A site made largely of β-strands poses a mixed chemical problem. Its exposed aromatic and aliphatic side chains need nonpolar cover, while the polar groups beside them need hydrogen-bond partners to replace any water that a binder displaces. Here the site belongs to zebrafish TBCC domain-containing protein 1 (tbccd1), and the binder is an antibody Fv.

Target sequence: PPGSRLVLMSQVCKQTLAKDSEKLNDVNIKLHRCSEAFIYLLSPLWSVTLDKCRNSTLVLGPVRTSVHIQSCENVRVVCVAGRLTIGGSFNCTIHSLTPTRPLLLPGNASLTLGPFHTQYPTLEDHMASAGLAVVPNLWNQPLLFGV

Starting Fv: VH: QVQLVQSGAEVKKPGASVKVSCKASGYTFTRYAMNWMRQAPGQGLEWMGWISPIFTDELYADKFQGRVTFTLDTSISTAYMELSRLRSDDTAVYYCARDYGYVKWEFDYWGQGTLVTVSS VL: DVVMTQSPLSLPVTLGQPASISCRSSQSLVHMDGKTYLHWYLQKPGQSPQLLIYKVSNRDSGVPDRFSGSGSGTDFTLKISRVEAEDVGVYYCMQGTDFPYTFGQGTKLEIK

The predicted pose of the binder on its target:
């Protein structure tokens, strides 16, 4: 069932990790303590959490529910997501398409938000699969909480 | 038929810069990353880094960080490598090589090489 | 950086005889995706390198079946069952698992 599985990707270091398999369709992804990595997960995903990652680039297929970025440093994230939440993160750049206001929690510094600017051949099909094919982009309307 | 054709040999003085081109044909240029390697005379191969056209990602080996820049011109299917502040130990044959899809790291097709000679 | 060590560095071989080249890495080449990105290239005299074997044991298109690769972890071998004149050149192993990508020193195969 969608959203019932968790895939943990821990300590990916100094590698490029690319996955576009249908086996990742509708899974929850946790990226933990990845460093100096390029990670491309080009499938429609259920949720994604980035925790304690640094000096890395993440390019995600459309995420049905949420992308949560916490305690990250020097990370570039490119995503389409239902919701986007960022906390405790330093010197990160997030390019997104999201129909909800990005939520900025305490502890962030030197964040750059920008619009989603990427494409790949199956992107439109993946956006449809994630329910995000025809949605407004609120990347530039963040909501600050507790700051 | 996949083909990577590099620009011709160059002779440079120390302190100068060189820009080597690598023109691709026979495949969809934007689906593959381009890697750069070099080989000093009588020596082995050394990886310099890569550039990917899909996500504008690039990575330079630490040894070359700050002196090398990779660029792409997708309208003419051409990759470029520019190395600045040349030293005599930069004398080498420079190769481009494509990397299948999303980083297979196999380097399945290589350019013919470009000799860059750095001498006073 | 992952150090790739080849042996022998010079390999004189009689035509028709087998040849074997060893490659060892300073750390495991098993990627987070479970695959091992160890590749072999041949650089014939005056030519650019060409891919022979990818991911330990897979022959590239057009590579004769007298070439085979094996190994796991940190210890890898390229074998040529019967050396032919066209096999002359320098053989390199290369790891594509961890940045920076690195090559062995090369093994020069010659017909004696």
């Amino acid at each position: 069932p969608p959203g019932s599985r968790l895939v943990l990707m821990s300590q990916v270091c100094k590698q490029t990790l690319a996955k576009d398999s249908e086996k990742l369709n509708d899974v929850n992804i946790k990226l933990h303590r990845c460093s100096e990595a390029f990670i491309y997960l080009l499938s429609p995903l259920w949720s994604v959490t980035l925790d304690k990652c640094r000096n890395s680039t993440l390019v995600l297929g459309p995420v049905r529910t949420s992308v949560h970025i916490q305690s990250c440093e020097n990370v570039r994230v490119v995503c389409v997501a239902g919701r986007l939440t960022i906390g405790g993160s330093f010197n990160c750049t997030i390019h997104s398409l999201t129909p909800t206001r990005p939520l900025l929690l305490p502890g962030n510094a030197s964040l750059t938000l920008g619009p989603f600017h990427t494409q790949y051949p199956t992107l439109e099909d993946h956006m449809a699969s994630a329910g995000l094919a025809v949605v407004p982009n609120l990347w530039n309307q963040p909501l600050l909480f507790g700051v | 038929q996949v083909q990577l054709v590099q620009s011709g040999a160059e002779v440079k003085k120390p302190g100068a810069s060189v820009k080597v081109s690598c023109k691709a044909s026979g495949y969809t240029f934007t689906r593959y990353a381009m890697n750069w390697m070099r080989q000093a005379p009588g020596q082995g191969l050394e990886w310099m880094g890569w550039i990917s056209p899909i996500f504008t990602d690039e990575l330079y080996a630490d040894k070359f960080q700050g002196r090398v820049t990779f660029t792409l011109d997708t309208s003419i299917s051409t990759a470029y490598m520019e190395l600045s502040r040349l030293r005599s130990d930069d004398t080498a044959v420079y190769y481009c090589a494509r990397d299948y899809g999303y980083v297979k790291w196999e380097f399945d097709y290589w350019g013919q090489g470009t000799l860059v000679t750095v001498s006073s | 950086d992952v150090v790739m060590t080849q042996s022998p560095l010079s390999l004189p071989v009689t035509l028709g005889q087998p040849a074997s080249i060893s490659c060892r890495s300073s750390q495991s080449l098993v990627h987070m995706d479970g695959k091992t990105y160890l590749h072999w290239y041949l650089q014939k005299p005056g030519q650019s390198p060409q891919l022979l074997i990818y991911k330990v044991s897979n022959r590239d298109s057009g590579v004769p079946d007298r070439f085979s690769g094996s190994g796991s972890g940190t210890d890898f071998t390229l074998k040529i069952s019967r050396v032919e004149a066209e096999d002359v050149g320098v053989y390199y192993c290369m790891q594509g698992t961890d940045f920076p990508y690195t090559f062995g020193q090369g093994t020069k195969l010659e017909i004696k």

Binder residues are labelled VH or VL and numbered sequentially along each chain, without an antibody numbering scheme. All structures and binding outcomes are computed predictions, not measurements.

In the starting complex, CDR-H2 covers target F38, Y40, L42 and V59 and reaches target R76. CDR-L1 and CDR-L3 meet the more polar stretch around target K14, Q15 and T16, while CDR-H3 touches target T16, A18 and L42. Each mutant is made from, and compared with, the best design so far, called the incumbent.

The VH F55->Y mutant, modelled in complex with the target, is seemingly a far weaker binder. In the incumbent, this CDR-H2 phenylalanine lies against target Y40, L42, V59 and T118, and its backbone hydrogen-bonds to target R76. With tyrosine, the Fv cannot be placed reliably, so its new contacts are uninformative. A reasonable inference is that the added hydroxyl is crowded, or left without a partner, in largely nonpolar surroundings. Phenylalanine stays.

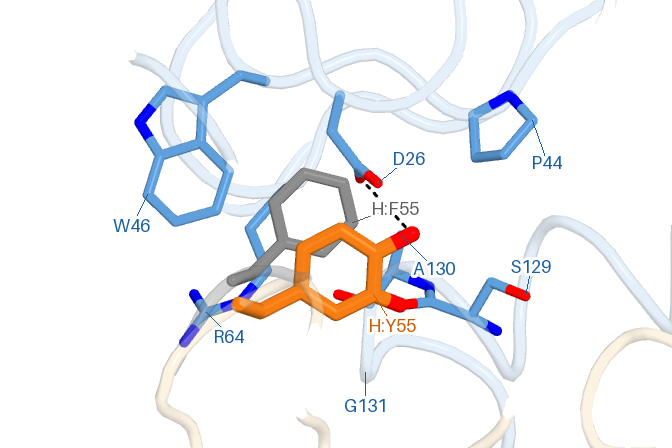
VH F55->Y, with the old binder laid onto the new pose, shows the old side chain in gray, the new one in orange and target residues including P44, W46 and R64 in blue. The close-ups each come from a single predicted structure, whose polar contacts are dashed; the description keeps to bonds found in a majority of the models.

The VH W50->Y mutation is predicted to leave the Fv much less able to bind. The tryptophan, also in CDR-H2, rests on target F38, whereas the mutant has no dependable binding geometry. Tyrosine is aromatic too, but its single ring may cover the target phenylalanine less fully than the indole does. The incumbent is unchanged.

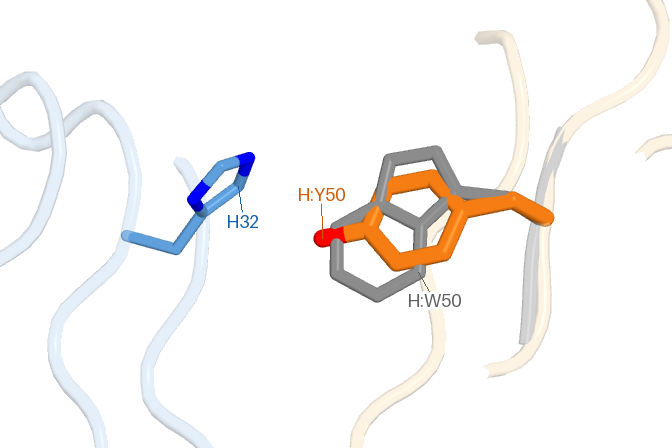
VH W50->Y is shown near target H32, with the old binder superimposed on the new pose.

Carrying VH W50->M, the modelled complex appears far less stable than the incumbent. The aromatic contact with target F38 gives way to an uncertain arrangement of the partners. Methionine is nonpolar but flexible and has no flat face, which suggests that hydrophobicity alone is insufficient here. The mutation is discarded.

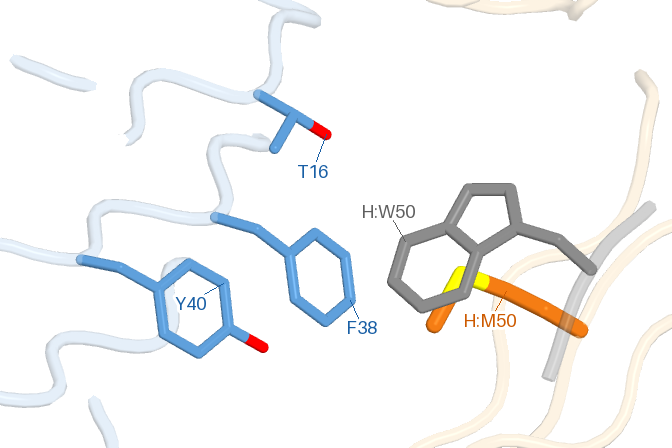
VH W50->M is shown with target T16, F38 and Y40.

The VL F99->Y mutant is expected to bind more tightly than the incumbent. In CDR-L3, the phenylalanine touches target K14, Q15, T16 and F38 and makes a main-chain hydrogen bond with the backbone of K14. Tyrosine preserves that bond and the packing against K14 and Q15, but exchanges the other packing for a hydrogen bond to T16. The hydroxyl probably helps because it finds a polar partner, so the same substitution can have opposite effects at VH 55 and VL 99. This mutant becomes the incumbent.

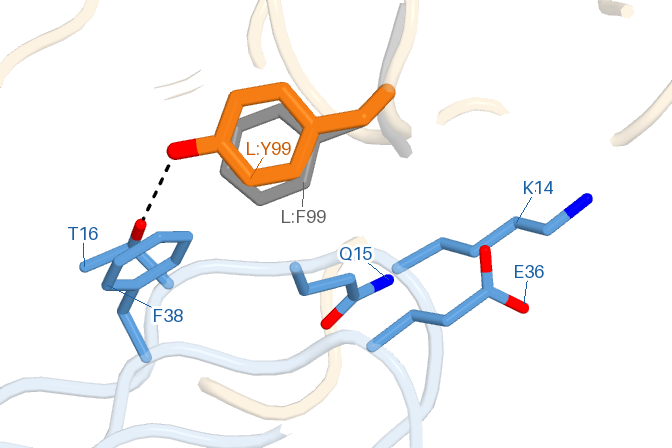
VL F99->Y is shown with target K14, Q15, T16, E36 and F38.

In CDR-L1, VL M32->V keeps predicted binding about steady. Methionine contacts target V12 and hydrogen-bonds through its backbone to target Q15. Valine does both and also lies against Q15 and L17. Elsewhere, VH R31 gains contact with target P121 and VH W105 with target L17 and A18, while VH F55 loses target T118. More extensive contact evidently need not improve a design, and the incumbent stands.

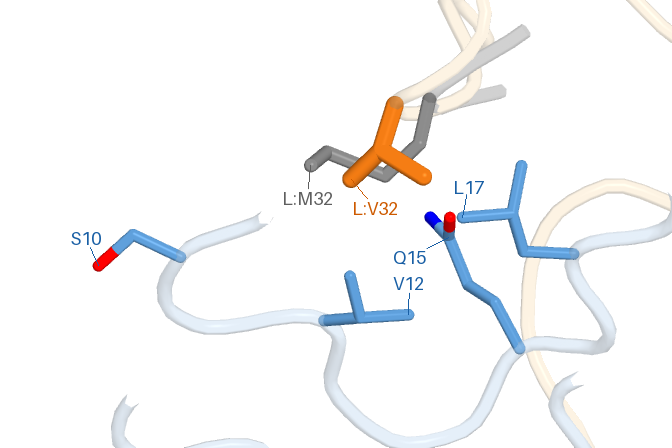
VL M32->V is shown with target S10, V12, Q15 and L17.

Computed binding after VH W50->L is far worse than that of the incumbent. With leucine replacing the indole that meets target F38, no trustworthy complex emerges. A smaller aromatic, a flexible chain and a branched aliphatic all fare alike, suggesting that this position depends on the breadth and shape of tryptophan, which is retained.

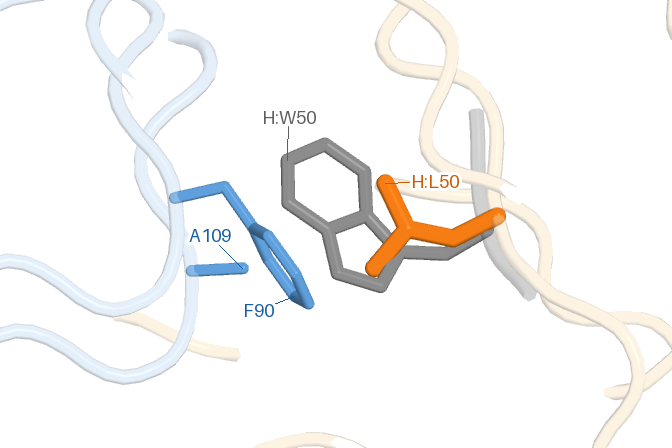
VH W50->L is shown near target F90 and A109, with the old binder superimposed on the new pose.

The VL M32->N mutant, modelled with the target, is seemingly little different as a binder. Asparagine keeps the contact with target V12 and the backbone bond to target Q15, adding packing and further hydrogen bonding to Q15. VH R31 also reaches target P121. The new bond may only repay the cost of removing water from the amide. The mutation is not carried forward.

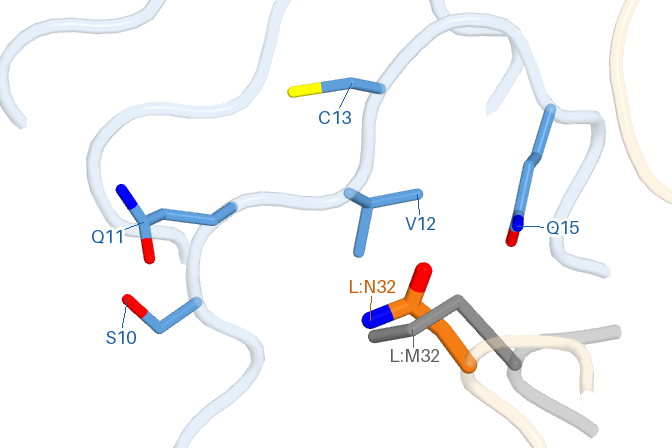
VL M32->N is shown with target S10, Q11, V12, C13 and Q15.

The VL M32->T mutation is predicted to leave the Fv better able to bind. Threonine gives up the contact with target V12, keeps the backbone bond to target Q15 and adds a side-chain hydrogen bond to it. Valine has a similar shape, and asparagine also bonds to Q15, yet neither improves on methionine. The advantage may therefore lie in the combination, a hydroxyl held on a short, branched side chain with little freedom to lose. VL T32 joins VL Y99 in the incumbent.

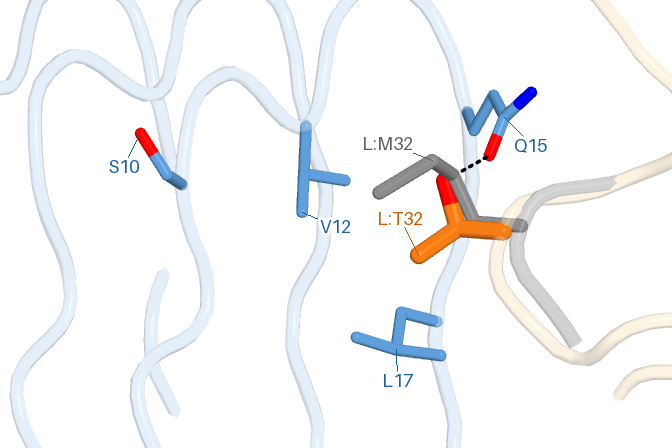
VL M32->T is shown with target S10, V12, Q15 and L17.

Carrying VL T32->N and VL Y99->Q, the predicted complex appears much less stable than the incumbent. Asparagine regains target V12 but here lacks the side-chain bond to target Q15. Glutamine reproduces the tyrosine's contacts with target K14, Q15 and T16. Farther away, the backbones of VH F55 and VH T56 lose their bonds to target R76, and VH F55 leaves target T118. The earlier asparagine mutant differs only in having VL Y99 and performs about like its methionine parent, so the size of this drop suggests that losing the ring adds to the cost of losing threonine. Neither mutation is kept.

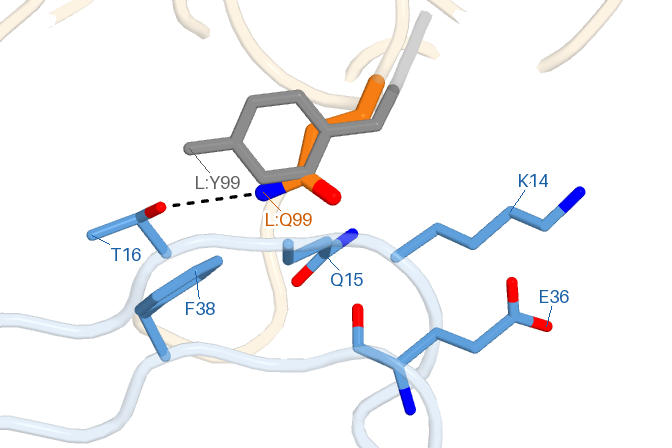
VL Y99->Q is shown with target K14, Q15, T16, E36 and F38.

The mutant with VL H31->L and VL D98->F is expected to bind less tightly than the incumbent. In CDR-L1, leucine still touches target Q15 and L17 but cannot make the histidine's hydrogen bond to the backbone of target T16. In CDR-L3, phenylalanine replaces the aspartate's bond to Q15 with packing. New contacts form elsewhere with target V12, L17 and F38, but VH W105 leaves T16 and VL T32 loses its backbone bond to Q15. Nonpolar contact seems a poor exchange for these hydrogen bonds, although the two mutations cannot be judged separately. The incumbent stands.

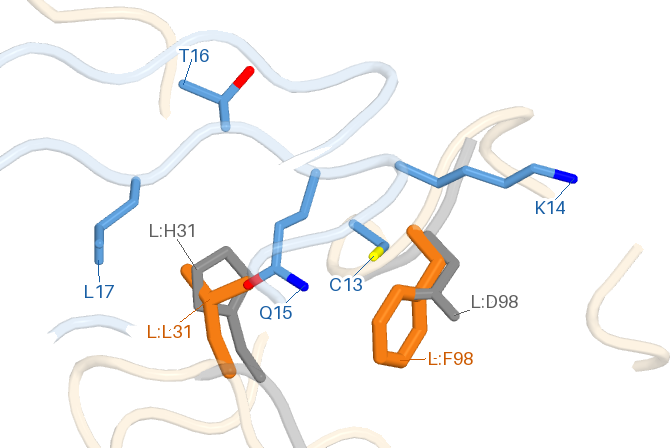
VL H31->L and VL D98->F are shown with target C13 through L17.

Together, VL D98->W and VL Y99->E sharply lower predicted binding. The original pair hydrogen-bonds to target K14, Q15 and T16, whereas the mutant's placement is too uncertain to interpret. A bulky indole, a relocated negative charge and the loss of the tyrosine ring could each contribute. Both mutations are discarded.

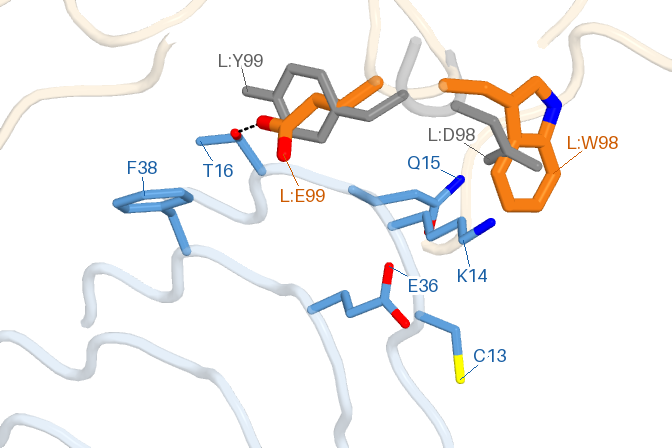
VL D98->W and VL Y99->E are shown with target C13 through T16, E36 and F38.

Computed binding after VH L59->K and VL D98->Y is better than that of the incumbent. In CDR-H2, lysine maintains the leucine's contact with target F38, plausibly through its methylene groups. Tyrosine lies against target Q15 where aspartate makes a hydrogen bond, and VL Y99 gains contact with F38. Meanwhile, the salt bridge from VH D57 to target R76 disappears, as does the backbone bond from VL T32 to Q15. These exchanges do not clearly explain the gain, and neither mutation can take sole credit. Both enter the incumbent.

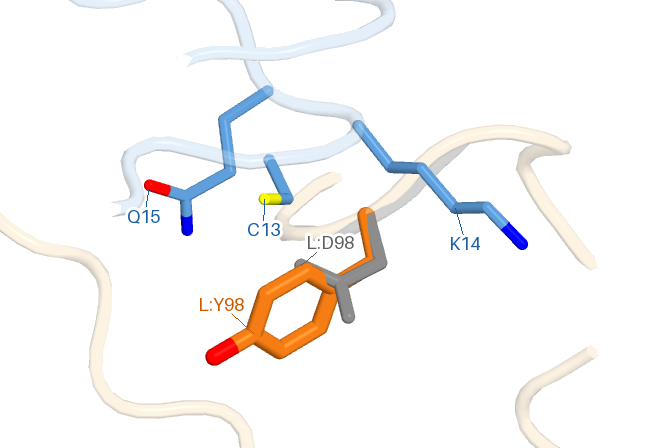
VL D98->Y is shown with target C13, K14 and Q15.

The mutant combining VL H31->Q with the reversion VL Y98->D is, as modelled, seemingly a weaker binder. Glutamine keeps the histidine's contact with target Q15 and its bond to the target T16 backbone, but loses target L17. Aspartate again hydrogen-bonds to Q15, and both the VH D57 salt bridge and the VL T32 backbone bond return. However, VH T56 loses its bond to target R76, VH Y102 leaves target L42, and VH V103 leaves target A18. The lost packing may outweigh the restored polar interactions, though either mutation could be responsible. Neither is kept.

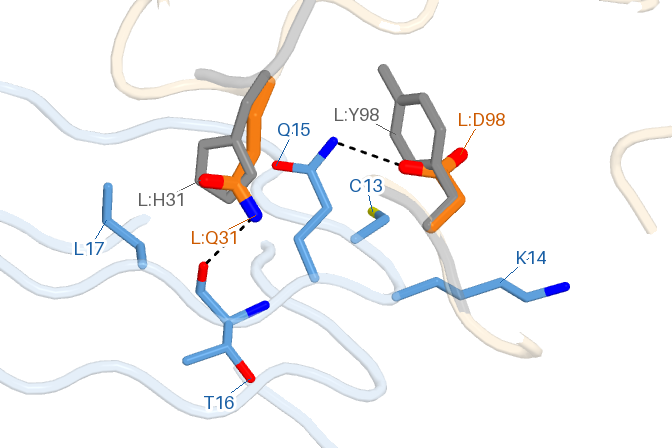
VL H31->Q and VL Y98->D are shown with target C13 through L17.

The pair VH W105->H and VL T97->H is predicted to leave the Fv about as able to bind as before. The CDR-H3 tryptophan rests on target T16, which its replacement only grazes. The CDR-L3 threonine hydrogen-bonds through its backbone to target Q15, whereas histidine merely brushes K14 and Q15. Packing is also lost at target F38, A18 and Q15, but new hydrogen bonds may compensate, joining VH Y102 to target D20, VH K104 to target Y40 and VL H31 to target Q15. The incumbent is retained.

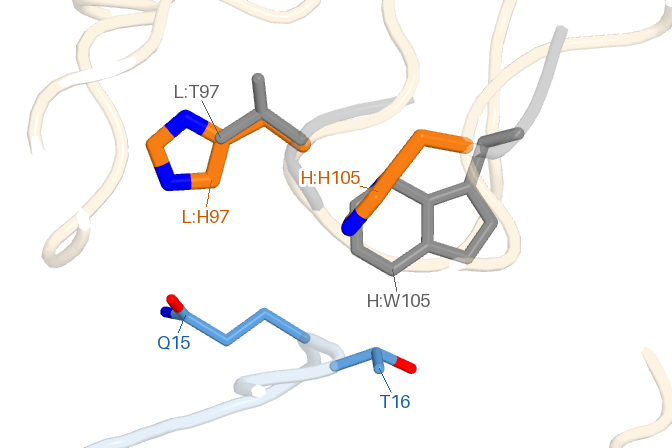
VH W105->H and VL T97->H are shown with target Q15 and T16.

The best design of the series thus carries VH L59->K, VL M32->T, VL D98->Y and VL F99->Y. It is predicted to bind far better than the starting Fv, and its interface is modelled with confidence.

Final Fv: VH: QVQLVQSGAEVKKPGASVKVSCKASGYTFTRYAMNWMRQAPGQGLEWMGWISPIFTDEKYADKFQGRVTFTLDTSISTAYMELSRLRSDDTAVYYCARDYGYVKWEFDYWGQGTLVTVSS VL: DVVMTQSPLSLPVTLGQPASISCRSSQSLVHTDGKTYLHWYLQKPGQSPQLLIYKVSNRDSGVPDRFSGSGSGTDFTLKISRVEAEDVGVYYCMQGTYYPYTFGQGTKLEIK

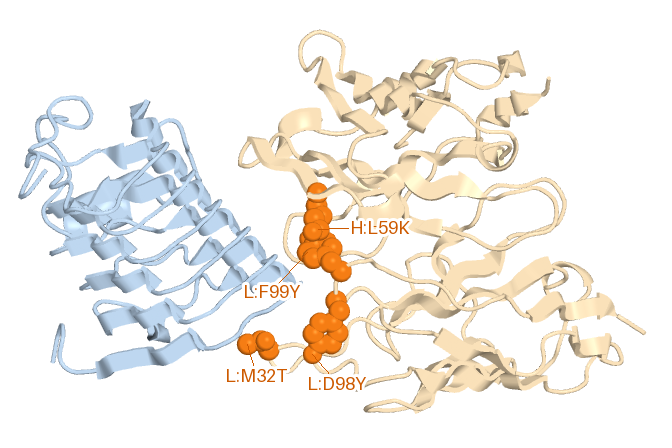
The whole final complex is shown with the target in pale blue, the binder in pale orange and the side chains that differ from the start as orange spheres.

Over the target's nonpolar patch, the predictions favor particular aromatic side chains: tryptophan at VH 50 against target F38, and phenylalanine at VH 55 against target Y40, L42 and V59. Smaller replacements at the first position and an added hydroxyl at the second are strongly disfavored.

Along target K14 to L17, they favor side chains that combine a defined shape with hydrogen bonding: tyrosine at VL 99 for target T16, and threonine at VL 32 for target Q15. On the less direct evidence of paired mutations, they also favor keeping histidine at VL 31 and combining lysine at VH 59 with tyrosine at VL 98, while VH 105 and VL 97 tolerate a joint change to histidine. They argue against giving up the ring at VL 99, and against choosing a mutation simply because it adds contacts or restores a salt bridge.